The binder, an antibody Fv, covered a patch of strands and loops on a small secreted protein from the fungal group Leotiomyceta. Its heavy chain lay mainly against loops bearing acidic side chains, while its light chain covered a neighbouring mix of hydrophobic and polar residues. All structures and outcomes here came from computational prediction, and none was confirmed by experiment.

Target sequence: MRHFALIVLPSFIALAQAALPKANEYKSGDCSGDINFPHHSDTLTDVTMDDTSHSVFLAGGEWAGFSQKGSEGCSGDLLGTMKGGCNNLDTDQEQRVACVKFNAFSG

Starting design: VH: QVQLVQSGAEVKKPGSSVKVSCKASGGTSTSYYIHWVRQAPGQGLEWIGRINMYKGKANYNQKFKGRATITADKSTSTAYMELSSLRSEDTAVYYCARPNPSSLGALGYWGQGTLVTVSS VL: QIQLTQSPSSLSASVGDRVTITCSASSSINFIYWYQQKPGKAPKAWIYYVSKLESGVPSRFSGSGSGTDYTLTISSLQPEDFATYYCQQILDLPATFGGGTKVEIK

The two are predicted to dock like this:
């Protein structure tokens, strides 16, 4: 009988494979078709949505949505937490989502 | 300069309703929300809800859903908060507040407050 | 709903002291705000997004933290810092405030 407790390997693998922040923009409303603007790196914080984009695929943690964008990133109204995965920028929001801000790793 | 001016103090009996107004001035093109926050004497701050002044849609703290009604008149830049079925524990200063668009959701502009006293 | 627990509820300190106020969230959230309120006045936004000072806030104030644990620090307490300080989150509705920390100067 082996007393080797290697059962923690899945936990180590999960930590070593932590997903990087992703916020890929699409011209479609459902993240279908080609990526309009790719954003996928460990340095993402504020990602402004191009005016031609109508959906964004969010991963790597929690993201907050904002109603305005500028040269320094997100501004305007805080619209709340975005869903993981595909988000339509123009529906179910009181204002268009113009910018998404990465919530720190906690998510 | 953004300013929020609220209606005057009110004295109400239990079971009645109160409607507090909040008139915004000084430009608001990049922030659509007005929030309502109350503070009972000697107590902390409590969020009641908010309204999008452009769309007229409100979000409520569940504690007040069914008693609080938040509305807006876009033509006069005025928000209203009505609280019904008043109880003595509703005695508080009621504030309206507006986010500063540069402060990532922080409530940067506050009205002067409206004291509502509920007494039998 | 995210509950915010502030500690301490009140404190007294001398001018020049370093003061630290804590805010603990019931679940992880990185959008923490701080407000200063003086007696008889509306709150003032003081620190936004954890650590960013509002315009006009003295540099002796700082904010820090992550996950569930956040602090407001006054590096050298001044007489004008007498006030109650509230933490807040507004990302996950309903917005919630901490219970407040009253700072008194001796």
């Amino acid at each position: 009988m082996r007393h080797f407790a290697l059962i923690v390997l899945p936990s180590f693998i999960a930590l070593a494979q932590a997903a990087l922040p992703k916020a890929n923009e699409y011209k479609s409303g459902d993240c279908s078709g080609d990526i309009n603007f790719p954003h996928h790196s460990d340095t993402l914080t504020d990602v402004t949505m191009d005016d031609t984009s109508h959906s964004v695929f969010l991963a790597g943690g929690e993201w907050a949505g904002f109603s305005q964008k500028g040269s320094e990133g997100c501004s305007g109204d805080l619209l709340g937490t975005m869903k993981g995965g595909c988000n339509n920028l123009d529906t179910d929001q009181e204002q268009r989502v113009a910018c998404v801000k990465f919530n720190a790793f906690s998510g | 300069q953004v300013q929020l001016v609220q209606s005057g103090a009110e004295v109400k009996k239990p079971g009645s309703s109160v409607k507090v107004s909040c008139k915004a001035s000084g430009g608001t093109s990049t922030s659509y929300y007005i929030h309502w926050v109350r503070q009972a004497p000697g107590q902390g701050l409590e969020w009641i809800g908010r309204i999008n002044m452009y769309k007229g849609k409100a979000n409520y703290n569940q504690k007040f859903k069914g008693r609080a009604t938040i509305t807006a008149d876009k033509s006069t830049s005025t928000a209203y908060m009505e609280l019904s079925s008043l109880r003595s524990e509703d005695t508080a200063v009621y504030y309206c507040a507006r986010p500063n668009p540069s402060s990532l959701g922080a409530l940067g502009y506050w009205g002067q407050g409206t004291l509502v006293t509920v007494s039998s | 709903q995210i509950q915010l627990t502030q500690s301490p509820s009140s404190l007294s300190a001398s001018v020049g002291d370093r003061v630290t106020i804590t805010c603990s969230a019931s679940s992880s959230i990185n959008f923490i705000y701080w407000y200063q309120q003086k007696p008889g006045k509306a709150p003032k936004a003081w620190i936004y997004y954890v650590s960013k000072l509002e315009s006009g806030v003295p540099s002796r104030f700082s904010g820090s933290g992550s996950g569930t644990d956040y602090t407001l620090t006054i590096s050298s307490l001044q007489p004008e810092d007498f006030a109650t300080y509230y933490c807040q989150q507004i990302l996950d509705l309903p917005a919630t405030f901490g219970g407040g920390t009253k700072v008194e100067i001796k």

Residues are numbered sequentially along each chain, not by an antibody scheme. Each mutant was made from, and compared with, the working design, meaning the best one up to that point.

## Heavy-chain S31→R

Heavy-chain S31, in CDR-H1, formed a hydrogen bond to target D77. In silico, S31→R sharply lowered the predicted affinity, and it was dropped. The mutant could not be placed reliably on the target, so its contacts were unknown. Arginine can pair with aspartate, but it may have been too long for a spot that serine already reached.

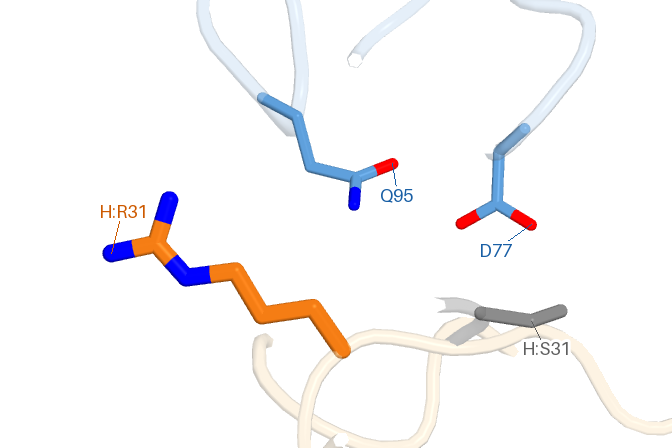
Heavy-chain S31→R overlaid on the earlier design's pose, with the old side chain in gray, the new one in orange, and target D77 and Q95 in blue. In every panel, a dashed line is a polar contact in that particular model; only those that persist from model to model count as bonds in the text.

## Light-chain S28→L

Light-chain S28, in CDR-L1, had no consistent contact with the target. On a quick computational pass, S28→L seemed neutral for binding, and serine stayed. Leucine found no lasting partner either, which probably explained the result. Light-chain Y49 and V50 picked up contacts with target F105, to no evident benefit.

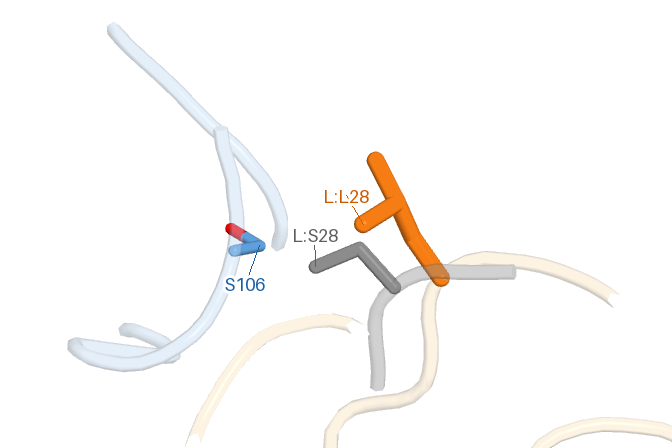
Light-chain S28→L, shown with target S106.

## Heavy-chain K57→R

Heavy-chain K57, in CDR-H2, rested against target E94. In terms of predicted binding, K57→R was an improvement, and it entered the working design.

Arginine also lay against E94, while heavy-chain K55 lost its contact there. Across the interface, light-chain Y49, V50 and S66 came to rest on target F105. The broad guanidinium group may have suited the glutamate better than lysine's amine, although the gain could also have reflected the packing around F105.

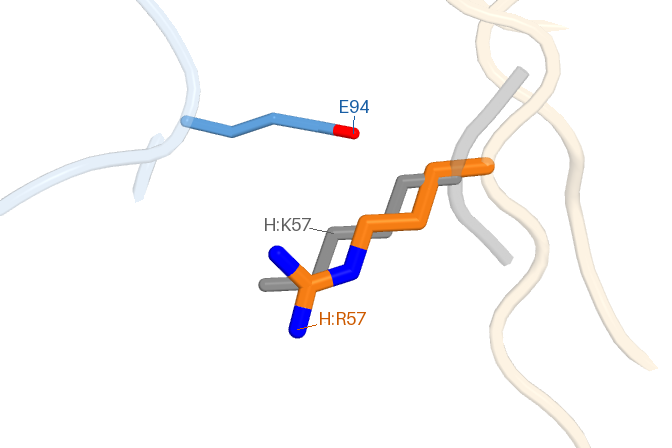
Heavy-chain K57→R, shown with target E94.

## Light-chain F31→M

Light-chain F31, in CDR-L1, sat on a hydrophobic patch formed by target A64, F66 and L78. With F31→M applied, modelled binding stayed flat, so phenylalanine remained. Methionine kept F66 and L78 but no longer reached A64. A flexible nonpolar side chain apparently covered enough of the patch to stand in for the ring.

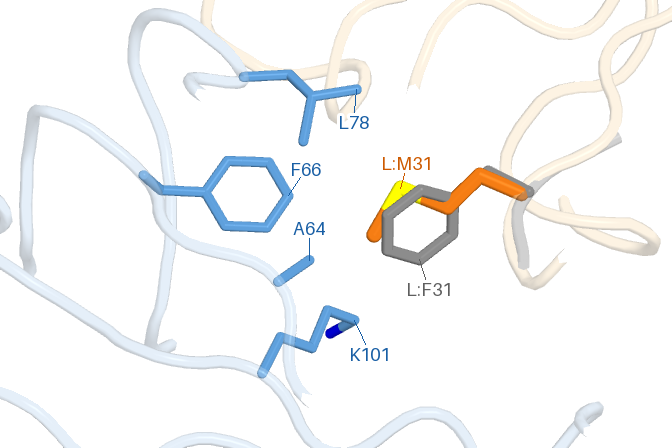
Light-chain F31→M, shown with target A64, F66, L78 and K101.

## Heavy-chain Y33→V

Heavy-chain Y33, in CDR-H1, lay against target D77 and E94 and hydrogen-bonded to the latter. In silico, Y33→V caused a large fall in expected affinity and was discarded. No dependable bound arrangement emerged. Valine has neither tyrosine's reach nor its hydroxyl, so it probably could not span these acidic residues.

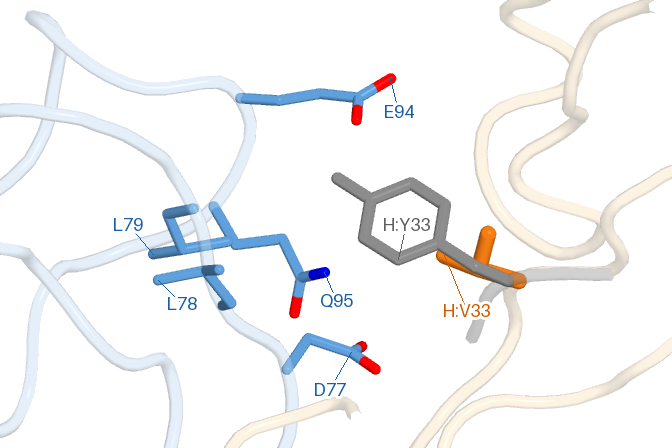
Heavy-chain Y33→V overlaid on the earlier design's pose, with target D77, L78, L79, E94 and Q95.

## Heavy-chain Y32→K

Heavy-chain Y32, in CDR-H1, touched target Q95 and used its backbone to hydrogen-bond to target D77. At first look, Y32→K seemed to help predicted binding, and it was carried forward.

Lysine preserved both contacts, and the differences appeared around it. Heavy-chain Y33 gained a hydrogen bond to target Q95, heavy-chain N52 gained one to target E94, and heavy-chain P101 settled against target G76. Heavy-chain L104 lost touch with target C74 and K101. Removing the bulky ring may have let the neighbouring residues seat better on the target's loops.

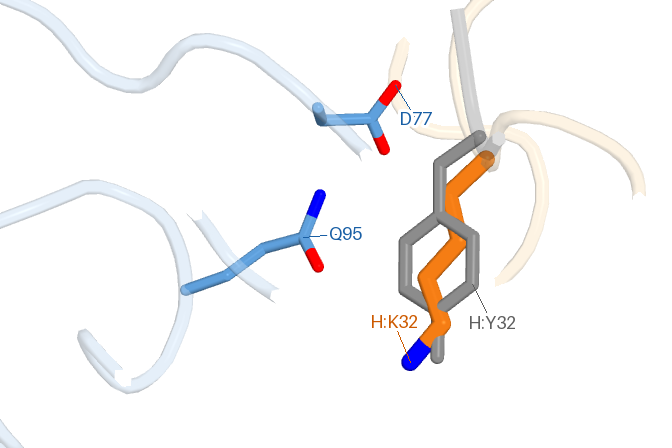
Heavy-chain Y32→K, shown with target D77 and Q95.

## Heavy-chain L104→R

Heavy-chain L104, in CDR-H3, made a hydrophobic contact with target F66. For computed binding, L104→R was a long step backward from the working design, and leucine was retained.

Arginine still touched F66, and it added a salt bridge to target D46 and a hydrogen bond to the backbone of target C74. These contacts did not explain the loss. One possibility was that partly burying a charge beside a hydrophobic patch cost more than the new bonds returned.

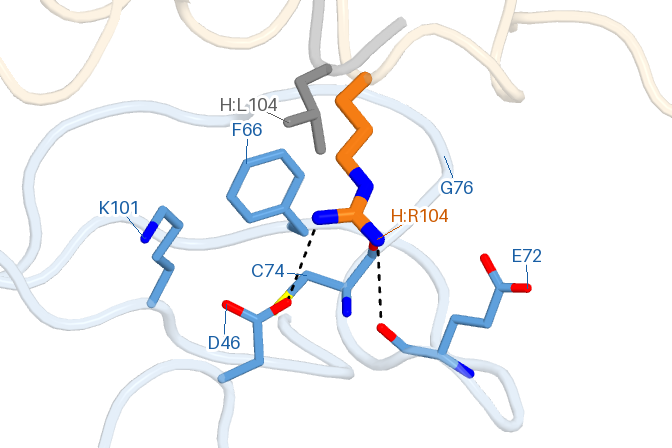
Heavy-chain L104→R, shown with target residues including D46, F66, C74 and K101.

## Light-chain Y49→R

Light-chain Y49, in CDR-L2, leaned on target K101. When Y49→R was applied, predicted binding dropped steeply, and the mutation was set aside. The modelled complex was too uncertain for contacts to be read. A tyrosine ring can lie comfortably along a lysine, whereas arginine would have brought like charges together, a plausible cause of the drop.

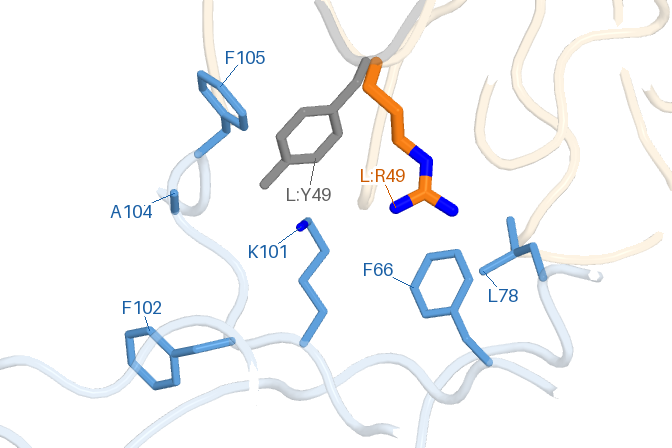
Light-chain Y49→R overlaid on the earlier design's pose, with target residues including F66, K101 and F105.

## Light-chain D92→T

Light-chain D92, in CDR-L3, hydrogen-bonded to target T81. In silico, D92→T left the expected affinity about the same and was not adopted. Threonine made no persistent contact with the target, suggesting that the original bond added little. Polar groups can often bond to water about as well as to each other.

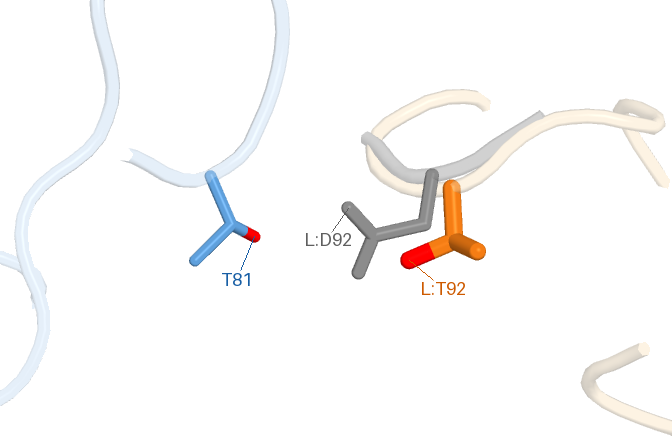
Light-chain D92→T, shown with target T81.

## Heavy-chain K55→T

In the working design at this stage, heavy-chain K55 of CDR-H2 donated a hydrogen bond to the backbone of target E94. A quick read of the prediction suggested that K55→T was binding-neutral, and lysine stayed. Threonine only grazed E94, but heavy-chain R57 took up a bond to that residue's backbone, which may have made up for the loss.

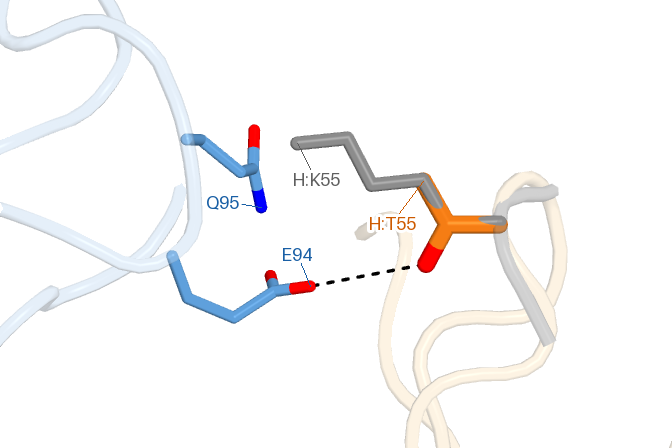
Heavy-chain K55→T, shown with target E94 and Q95.

## Heavy-chain Y33→F

Heavy-chain Y33 by now contacted target D77, L79 and E94, with hydrogen bonds to E94 and Q95. In terms of modelled binding, Y33→F was a step backward and was not kept.

Phenylalanine remained against D77 and E94 but lost the hydrogen bonds and the L79 contact. Light-chain F31 also parted from target K101. Because only the hydroxyl had been removed, this mutant pointed to a role for that group, while the larger loss with valine suggested that the ring mattered too.

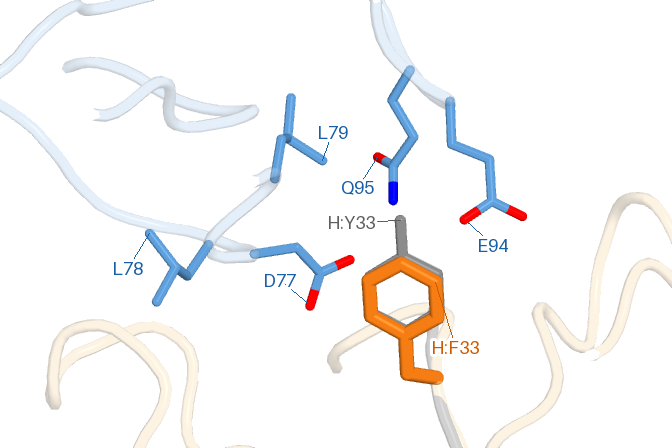
Heavy-chain Y33→F, shown with target D77, L78, L79, E94 and Q95.

## Light-chain I29→N

Light-chain I29, in CDR-L1, did not engage the target in any sustained way. Once I29→N was applied, predicted binding went up, and the mutant became the working design.

Asparagine lay against target E62 and hydrogen-bonded to target T81 and N103. Light-chain N30 exchanged its packing against N103 for a hydrogen bond from its own backbone, and heavy-chain L104 regained target K101. An amide can both donate and accept hydrogen bonds, which likely let this position join the polar part of the site.

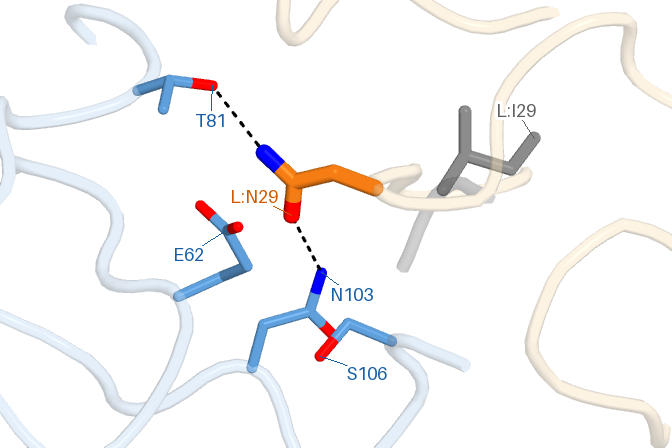
Light-chain I29→N, shown with target E62, T81, N103 and S106.

## Light-chain L91→Y

Light-chain L91, in CDR-L3, nestled against target L78 and G80. In silico, L91→Y lowered the predicted affinity, so leucine was kept.

Tyrosine instead touched target A64 and T81 and hydrogen-bonded to the backbone of target W63. Light-chain Y70 gained a bond to the backbone of target F105, but light-chain N29 lost its bond to T81. The larger ring seemed to have given up a snug fit and disturbed a useful neighbour.

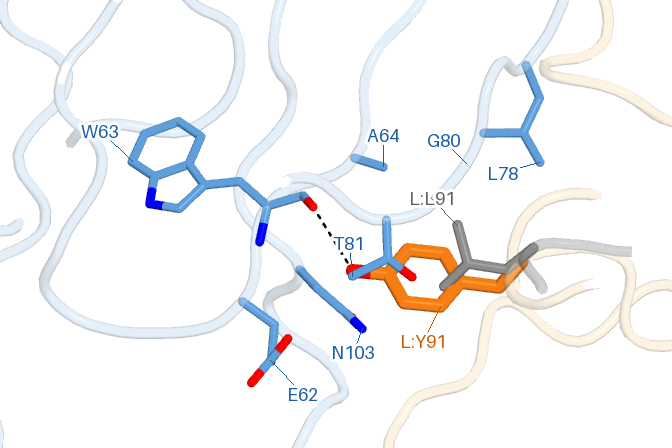
Light-chain L91→Y, shown with target residues including W63, A64, L78, G80 and T81.

## Heavy-chain P99→N

Heavy-chain P99, in CDR-H3, only brushed target D77. On a quick pass, P99→N seemed to make little difference to computed binding, and proline remained. Asparagine formed a hydrogen bond to the backbone of target G76, while heavy-chain S31 lost its bond to D77. The gain and loss may have cancelled.

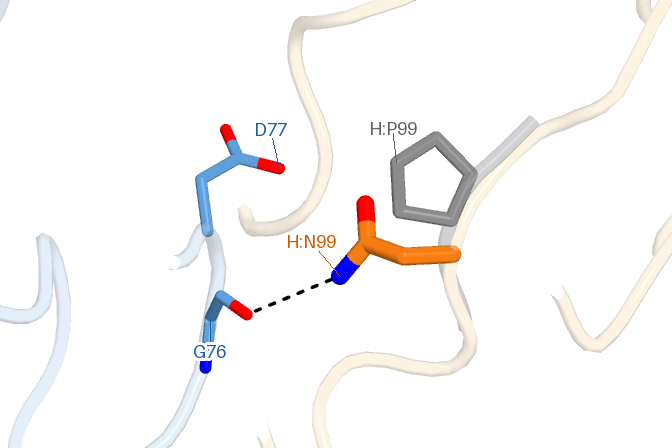
Heavy-chain P99→N, shown with target G76 and D77.

## Heavy-chain Y54→E

Heavy-chain Y54, in CDR-H2, had no regular partner on the target. For predicted binding, Y54→E was neither a gain nor a loss, and the working design was unchanged. Glutamate found no partner either, so the position was probably too far from the target for its size or charge to matter much.

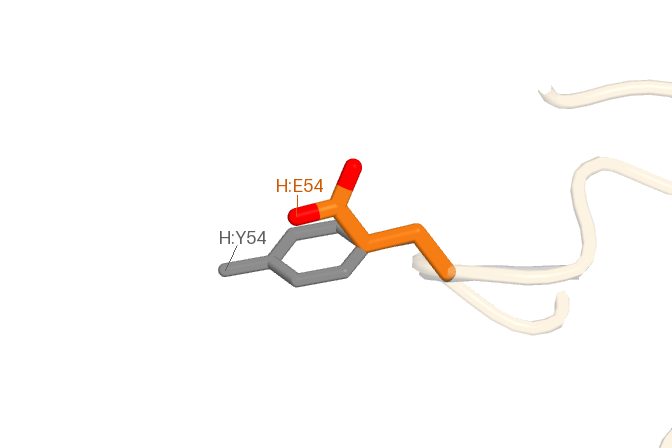
Heavy-chain Y54→E, with no target residue near enough to be drawn.

## Heavy-chain Y33→W

Heavy-chain Y33 still lay against target D77, L79 and E94 and hydrogen-bonded to E94 and Q95. With Y33→W in place, modelled binding went down, and tyrosine stayed.

Tryptophan kept the packing against D77 and E94 and the bond to Q95, but lost L79 and the bond to E94. Heavy-chain N52 also came away from E94, and heavy-chain K32 from Q95. The wider indole apparently could not reproduce tyrosine's bonding geometry and may have displaced its neighbours.

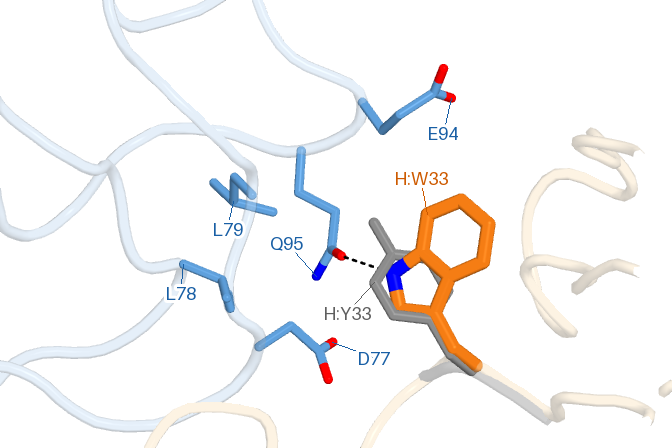
Heavy-chain Y33→W, shown with target D77, L78, L79, E94 and Q95.

## Heavy-chain S31→Y

Heavy-chain S31 retained its hydrogen bond to target D77 in the working design. In silico, S31→Y reduced the expected affinity and was left out. Tyrosine made only glancing contact with D77. Together with the arginine mutant, this suggested that the position needed a small residue with its hydrogen-bonding group close to the backbone.

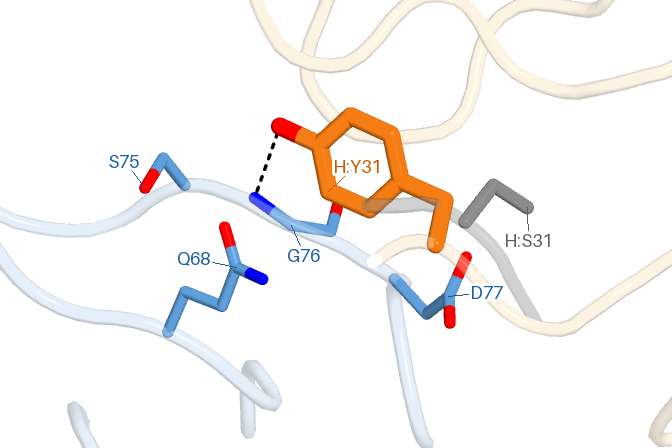
Heavy-chain S31→Y, shown with target Q68, S75, G76 and D77.

## Heavy-chain K32→N

Heavy-chain K32 touched target Q95 and bonded through its backbone to target D77. At a glance, K32→N seemed neutral for predicted binding, so lysine was retained. Asparagine kept both contacts and added a hydrogen bond to Q95. Since an uncharged residue did about as well, the earlier gain here probably owed more to replacing tyrosine than to adding a positive charge.

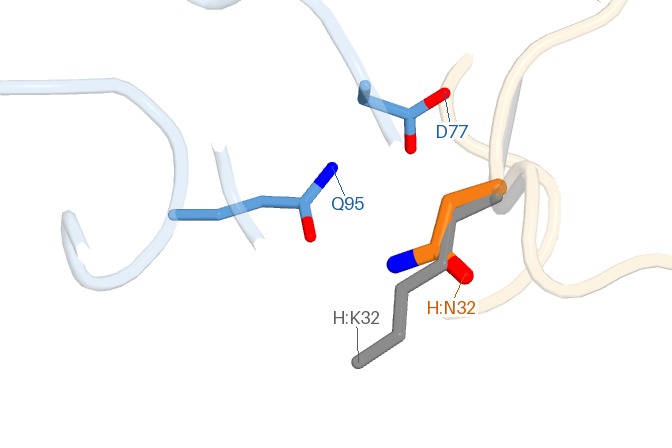
Heavy-chain K32→N, shown with target D77 and Q95.

## The final design

The best design overall combined heavy-chain Y32→K and K57→R with light-chain I29→N.

Final sequence: VH: QVQLVQSGAEVKKPGSSVKVSCKASGGTSTSKYIHWVRQAPGQGLEWIGRINMYKGRANYNQKFKGRATITADKSTSTAYMELSSLRSEDTAVYYCARPNPSSLGALGYWGQGTLVTVSS VL: QIQLTQSPSSLSASVGDRVTITCSASSSNNFIYWYQQKPGKAPKAWIYYVSKLESGVPSRFSGSGSGTDYTLTISSLQPEDFATYYCQQILDLPATFGGGTKVEIK

Its predicted binding was far better than that of the starting design, and its interface was modelled with confidence. In this complex, heavy-chain R57 formed a salt bridge with target E94. Light-chain S28 and G67 made backbone-to-backbone hydrogen bonds with target G107 and F105, respectively.

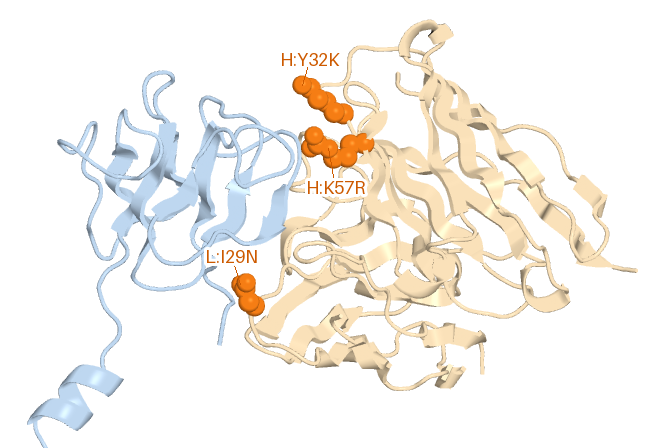
The whole final complex, with the target in pale blue, the binder in pale orange and the side chains that differ from the start as orange spheres.

## What the target wanted from a binder

Around target D77, E94 and Q95, the predictions favored well-fitted hydrogen-bonding groups. Heavy-chain position 33 needed tyrosine's ring and hydroxyl together, and position 31 did best with a small serine. On the same chain, position 32 preferred lysine or asparagine to tyrosine, and position 57 preferred arginine to lysine.

Over target F66, L78 and G80, they favored nonpolar side chains: leucine at heavy-chain 104 and light-chain 91, and either phenylalanine or methionine at light-chain 31. Beside that patch, they favored light-chain Y49 against target K101 and F105, and an asparagine at light-chain 29 to reach target T81 and N103.

The predictions argued against arginine at heavy-chain 31, heavy-chain 104 or light-chain 49, against a bulky ring at heavy-chain 31 or light-chain 91, and against replacing heavy-chain Y33, even with another aromatic. Extra polar contacts alone did not ensure better predicted binding, and the side chain's size and charge also appeared to need to suit the surface beneath it.